User: What surface of calcium and integrin-binding protein 1, from Obtectomera, does this 71-residue minibinder cover?

Target: MGSSQSYPGLTQDVLEDYASLTYLNKGEILYLMKKFYSIGPEKIQHDFHHRFSREDILSKFHVLENNPFQDRIFSVFSSKNDDCFSFEDLVDLCSAMSAECPAVVKAAWAFRIFDLDGDNQITANDINGIVDRLTLNTKGDNVENCLDQESKRQIAKVILDEIKENARFVRRFGPPEKNCVPWWY

Starting binder: MIFKIILKILKFLIKKGKVNPKVYIFIAQISTSEKLSKVFSKYLFSDDNDENEEKAIKKLKKIFEEEIKEE

Reply: It covers a broad, largely hydrophobic surface with polar edges. Binder helix 1 lies along target F114, L134 and I155, helix 2 meets target F69, W109 and A110, and helix 3 reaches target Y31, V63 and M97. All structures and outcomes here come from computation, not experiment. Each variant is compared with the reference, the best design so far.

User: After Q29M/S41H, does the binder attach better?

Reply: Yes, it is predicted to attach better, and this becomes the reference. Binder M29 gives up glutamine's hydrogen bond to target N67 but adds nonpolar contact with I73 and W109. Binder H41 keeps the bond to the target's A99 backbone and adds bonds to E28 and S98. Either mutation could be responsible.

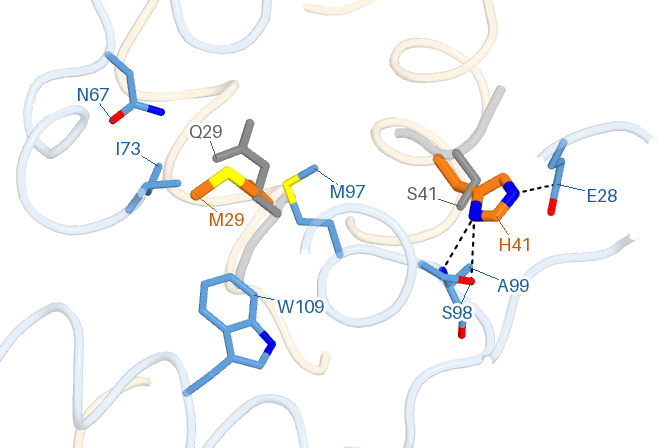
Q29M/S41H near target E28, I73, S98 and W109, with old side chains gray, new ones orange and target residues blue. Only one of the repeated predictions is pictured each time, with dashes for its possible hydrogen bonds; some don't hold up in repeat predictions, and the text doesn't count them.

User: Does S37N/F40I improve binding?

Reply: No, the prediction is roughly neutral, so the reference stays. Binder N37 rests against target A99 as serine did. The smaller I40 loses target V63 and only grazes M97, with little apparent cost in this pairing.

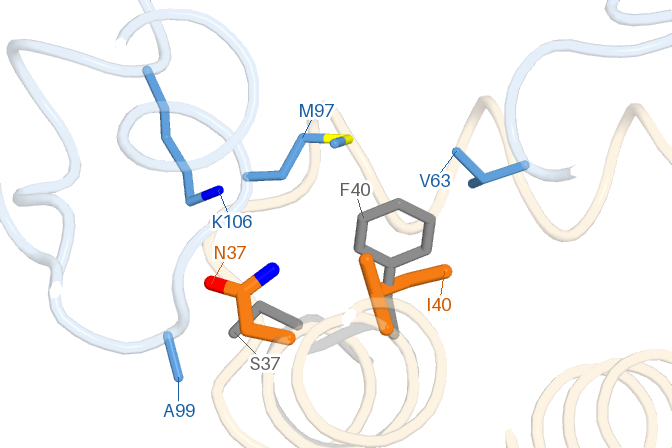
S37N/F40I beside target V63, M97 and A99.

User: Would you expect K22R/F26H to loosen the hold?

Reply: No, the modelled hold is about the same, and neither mutation is kept. Binder R22 leaves target N66. Binder H26 loses contact with target F69 and F114 but hydrogen-bonds to N67 and the N66 backbone, so polar gains may offset lost aromatic packing.

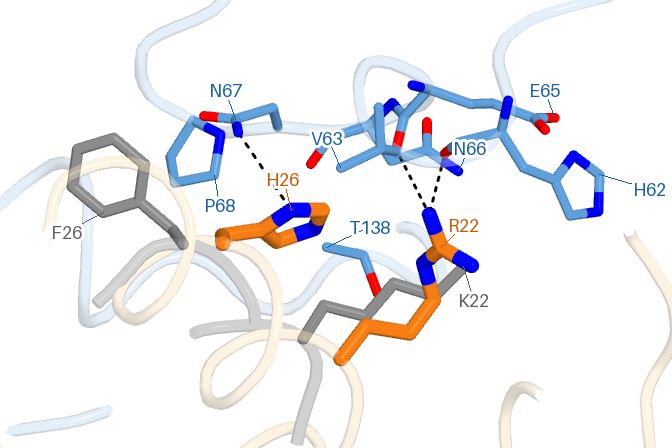
K22R/F26H with target H62, V63, N66, N67 and P68.

User: Does N20S/K22Y retain, exceed or fall short of the reference's binding?

Reply: It exceeds it in the prediction and becomes the reference. Binder S20 loses asparagine's hydrogen bond to the target's L136 backbone, while Y22 lies against target N66 as lysine did. Those contacts don't explain the gain, though elsewhere binder F3 now reaches target A110 and F114.

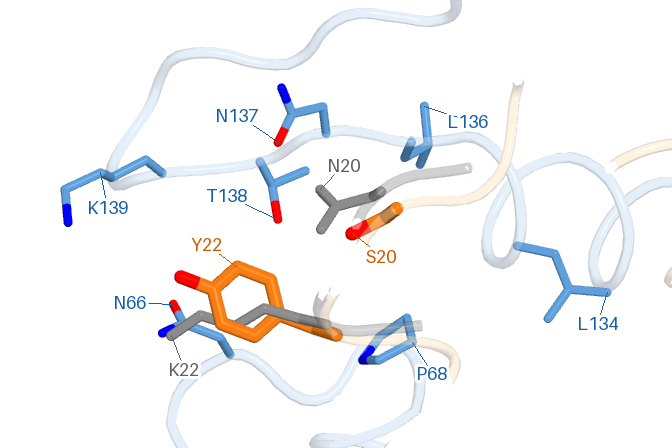
N20S/K22Y near target N66, L134 and L136.

User: Does the binder attach better with F45Y?

Reply: Yes, the computed attachment is better, and Y45 joins the reference. This helix 3 ring still touches target E28, Y31 and L32, but no longer L24. A hydroxyl may suit this partly polar edge, although it shows no hydrogen bond of its own. Elsewhere, binder S20 gains a backbone bond with target L134, and binder E53 bonds to target N66.

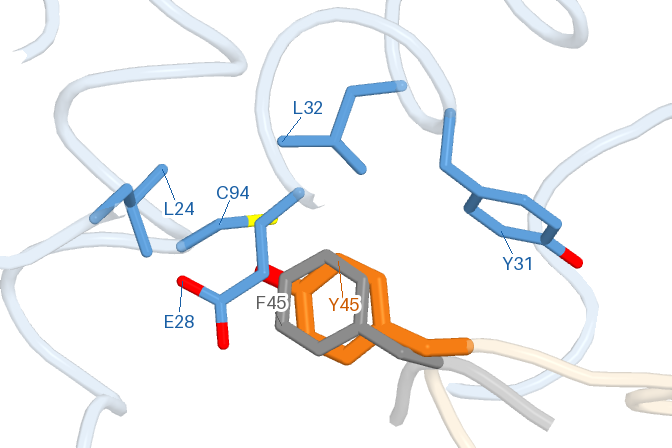
F45Y among target L24, E28, Y31 and L32.

User: Does V23A/Y45F improve binding?

Reply: No, predicted binding is far worse. Binder A23 still touches target L134, with a smaller side chain, and binder L10 loses that leucine. F45 regains target L24, but undoing the favorable tyrosine probably contributes to the drop.

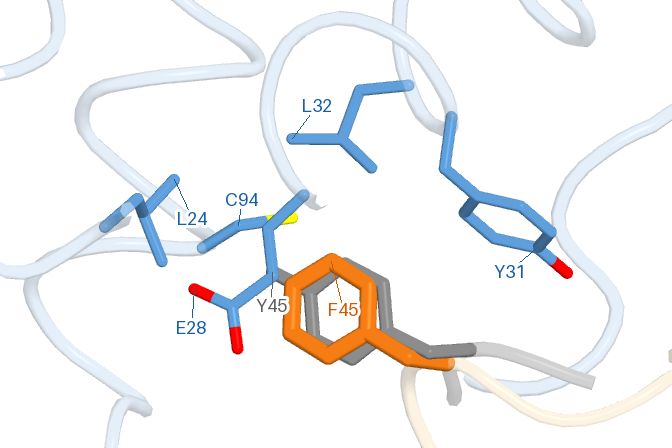
Y45F beside target L24, E28, Y31 and L32.

User: Would K8H/S20W loosen the hold?

Reply: Yes, it is expected to loosen. Binder H8 stays against target V158 but lacks lysine's salt bridge to E162. The bulky W20 reaches target N66, P68 and N137 while losing the backbone bond with L134. Either loss could matter.

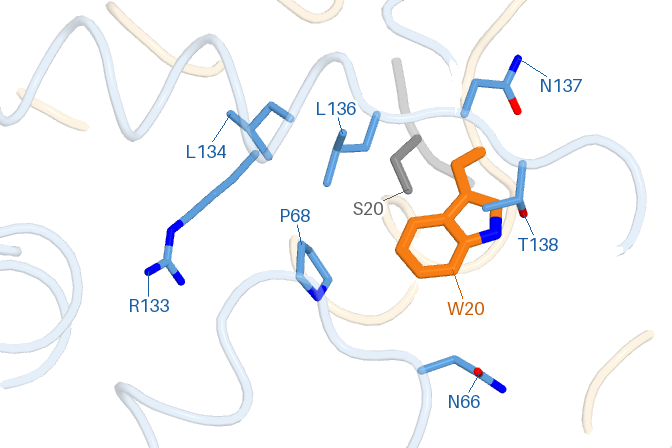
S20W with target N66, P68, L134 and N137.

User: How does I6M/Y45F measure up to the reference?

Reply: It falls far short in the prediction. Binder M6 keeps target F114 and I130 and adds L134, but binder L10, L13 and S20 lose their interactions with that leucine. F45 again trades the hydroxyl for contact with target L24. This variant can't apportion the loss.

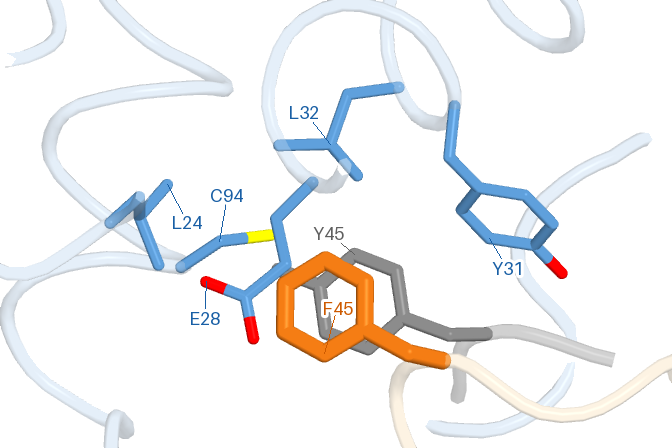
Y45F against target L24, E28, Y31 and L32.

User: With F26A, does the binder attach better?

Reply: No, it is predicted to attach far less well. In the reference, binder F26 extends from helix 2 to target F69, I113 and F114. Alanine touches only P68, probably leaving that hydrophobic pocket unfilled. The histidine tolerated earlier at least kept a ring and offered hydrogen bonds.

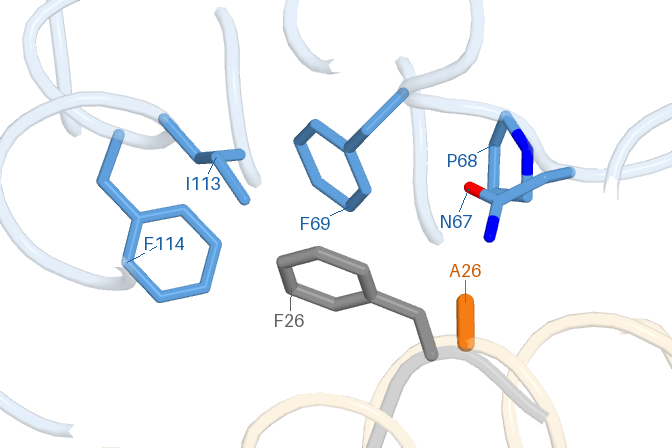
F26A near target P68, F69, I113 and F114.

User: Does E67L improve binding?

Reply: No, it is computed to be roughly neutral and isn't kept. Binder E67, in helix 4, has no lasting target contact. Leucine reaches Y185 at the target's very end, apparently too peripheral a contact to help.

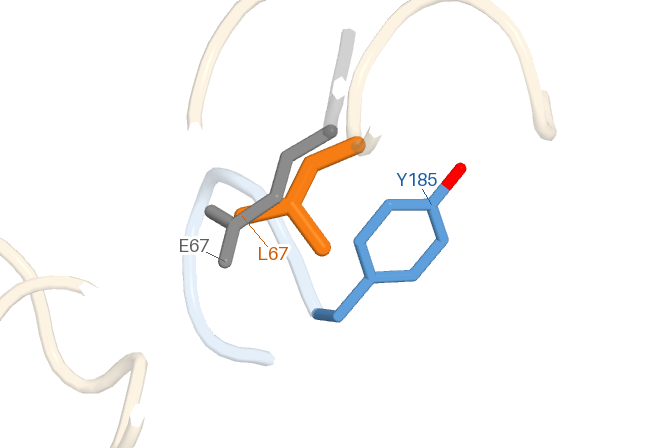
E67L next to target Y185.

User: Would you expect Y22Q/Y45F to loosen the hold?

Reply: Yes, the modelled hold is much looser. Binder Q22 touches target N66 as tyrosine did, and F45 regains target L24, while binder S20 loses its backbone bond with target L134. Every pairing with Y45F so far does badly, which suggests the reversal matters and leaves Q22's own effect uncertain.

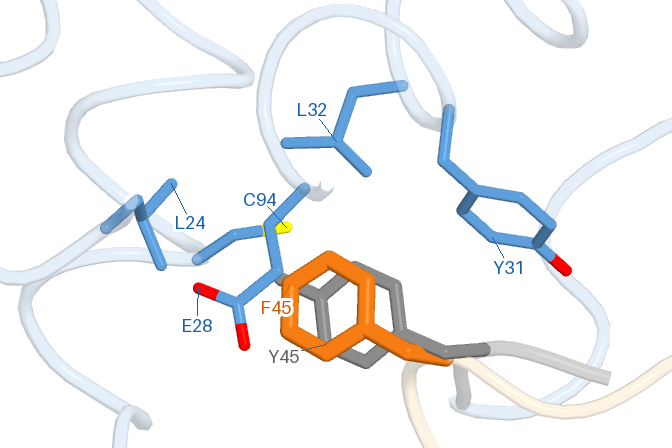
Y45F with target L24, E28, Y31 and L32.

User: Does I2A/L44F retain, exceed or fall short of the reference's binding?

Reply: It is predicted to fall short. Binder A2 keeps target I122 but loses I127. Binder F44 spreads beyond target V63 to L32, F61, C94 and M97, yet binder D50 and E53 lose their hydrogen bonds to target H62. The added packing apparently fails to repay those losses.

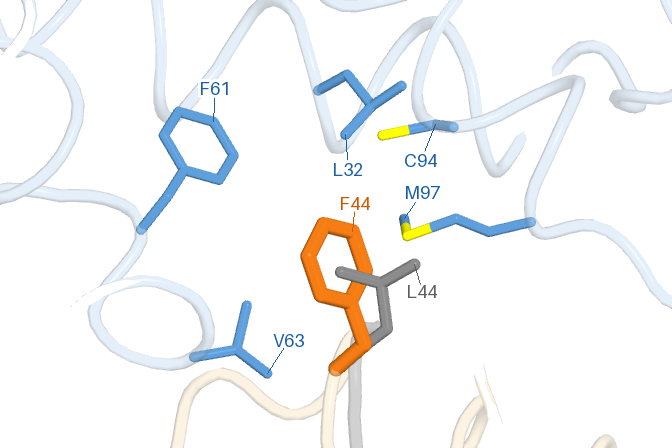
L44F among target L32, F61, V63, C94 and M97.

User: After K18S/Y43G, does the binder attach better?

Reply: No, computed attachment is far weaker. Binder loop residue 18 loses its backbone bond with target L136. Glycine at binder position 43 removes the ring lying on target V63 and may also destabilize helix 3. Their separate effects are unknown.

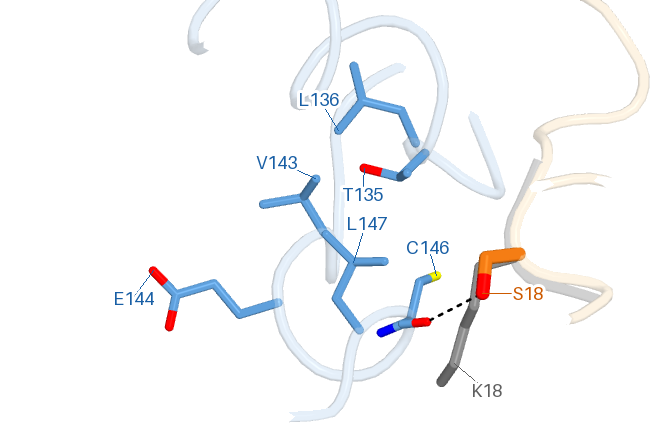
K18S near target T135, L136, C146 and L147.

User: Does M1Q/F12L improve binding?

Reply: No, it makes predicted binding far worse. Binder residue 1 only brushes the target in either form. Binder F12 spans target S151, Q154 and I155, whereas leucine touches I155 and V158. Losing the broad ring is the likelier cause, though it isn't isolated.

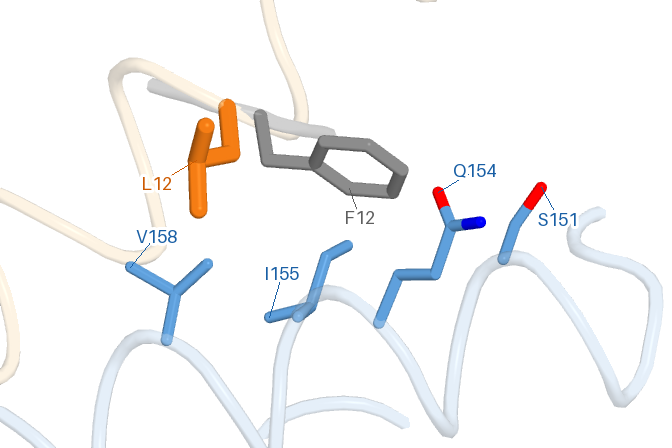
F12L beside target S151, Q154, I155 and V158.

User: Would I30Y/E53N loosen the hold?

Reply: Yes, the prediction is a looser hold. Binder Y30 keeps target W109 and A110 and extends to K106, A107 and the tail from V181 to W184. But binder N53 loses glutamate's hydrogen bonds to target H62 and N66, and binder D48 loses its salt bridge to target K35. Those polar losses may outweigh the extra packing.

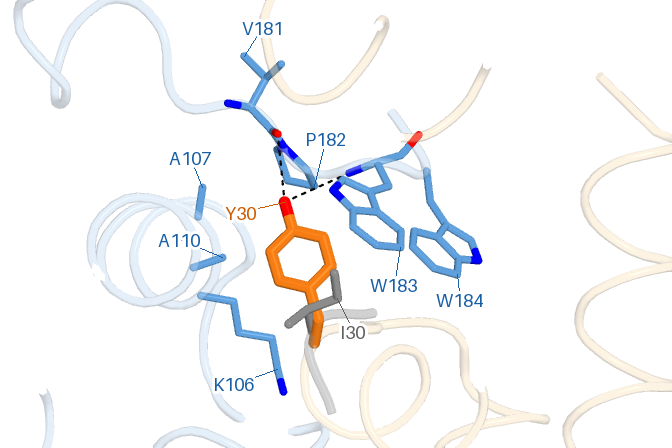
I30Y with target K106, A107, A110 and V181 through W184.

User: How does V19P/D48P compare with the reference?

Reply: Its modelled binding falls far short. Binder residue 19 goes from faint contact with target L134 and L136 to nothing lasting. Binder P48 still touches target H62, but without aspartate's charge or a backbone NH, it loses the K35 salt bridge and the bonds to the H62 and V63 backbone. Either proline could also distort its loop.

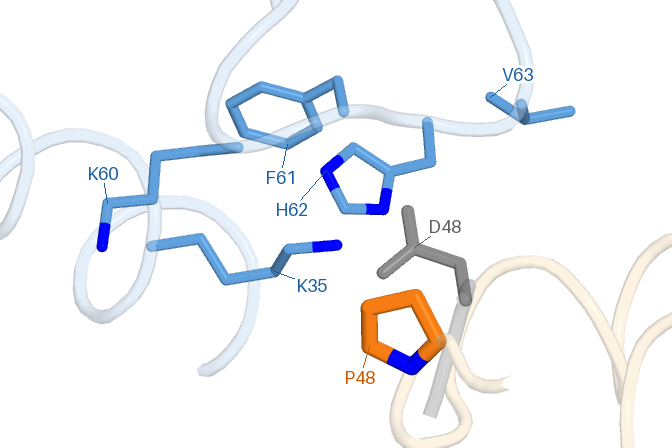
D48P near target K35, H62 and V63.

User: Does F12Y/Y43R make the binder attach better?

Reply: No, it is expected to attach less well. Binder Y12 keeps target I155 but loses S151 and Q154. Binder R43 hardly reaches target V63, a nonpolar partner that probably suits a ring better than a charge. Both mutations reduce packing, so either may contribute.

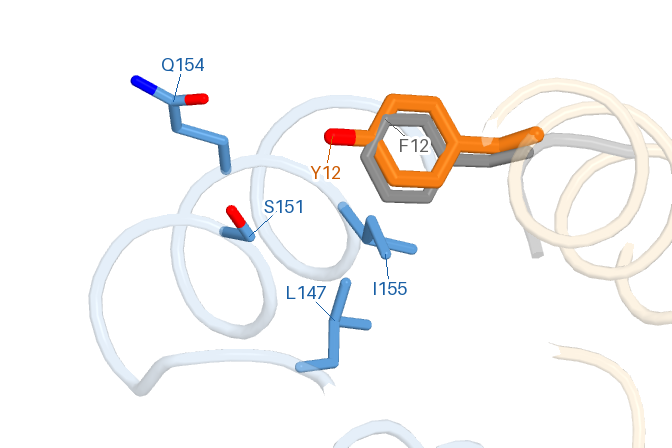
F12Y with target L147, S151, Q154 and I155.

User: Does I6M alone improve binding?

Reply: No, predicted binding is worse. Binder M6 keeps target F114 but exchanges I130 for L134 and W183. Branched isoleucine may fit here more snugly than flexible methionine. The drop is smaller than with I6M/Y45F, consistent with an added cost from losing Y45.

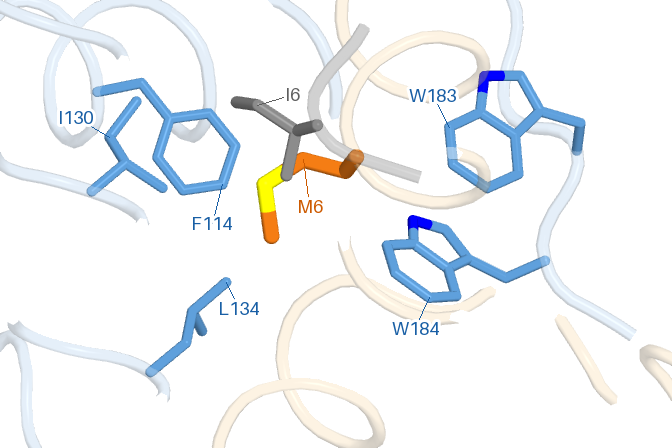
I6M among target F114, I130, L134 and W183.

User: Which design comes out best, and what does this target want?

Reply: The best carries N20S/K22Y/Q29M/F45Y/S41H. It is predicted to bind far better than the start, with a confidently modelled interface.

Final binder: MIFKIILKILKFLIKKGKVSPYVYIFIAMISTSEKLSKVFHKYLYSDDNDENEEKAIKKLKKIFEEEIKEE

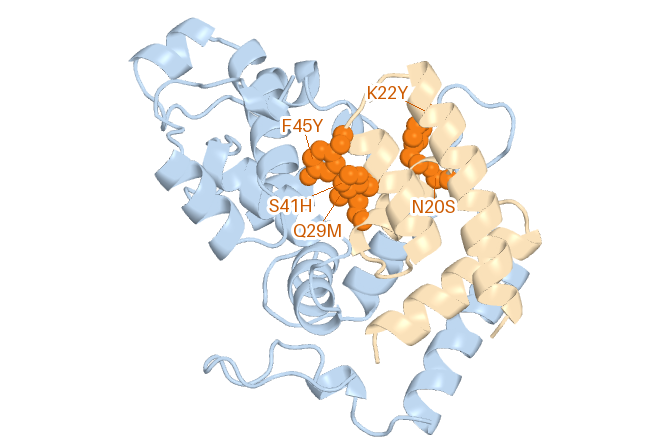
The whole final complex, with the target pale blue, the binder pale orange and side chains that differ from the start as orange spheres.

The predictions favor a hydrophobic center with polar anchors around it. Single mutations give the clearest evidence: binder F26 against target F69, I113 and F114, isoleucine over methionine at binder position 6, and tyrosine over phenylalanine at 45, beside target E28, Y31 and L32.

Paired mutations more tentatively favor binder F12 on target I155, Y43 on V63, M29 on M97, Y22 on N66 and H41 bonded to E28. They also support keeping the salt bridges from binder K8 to target E162 and binder D48 to target K35, the bonds from binder E53 to target H62 and N66, and the backbone pairing of binder K18 and S20 with target L136 and L134.

The predictions argue against stripping the rings at binder positions 12, 26 and 43, putting prolines in the contacting loops, or adding bulk at 20, 30 or 44 when polar anchors are lost along the way.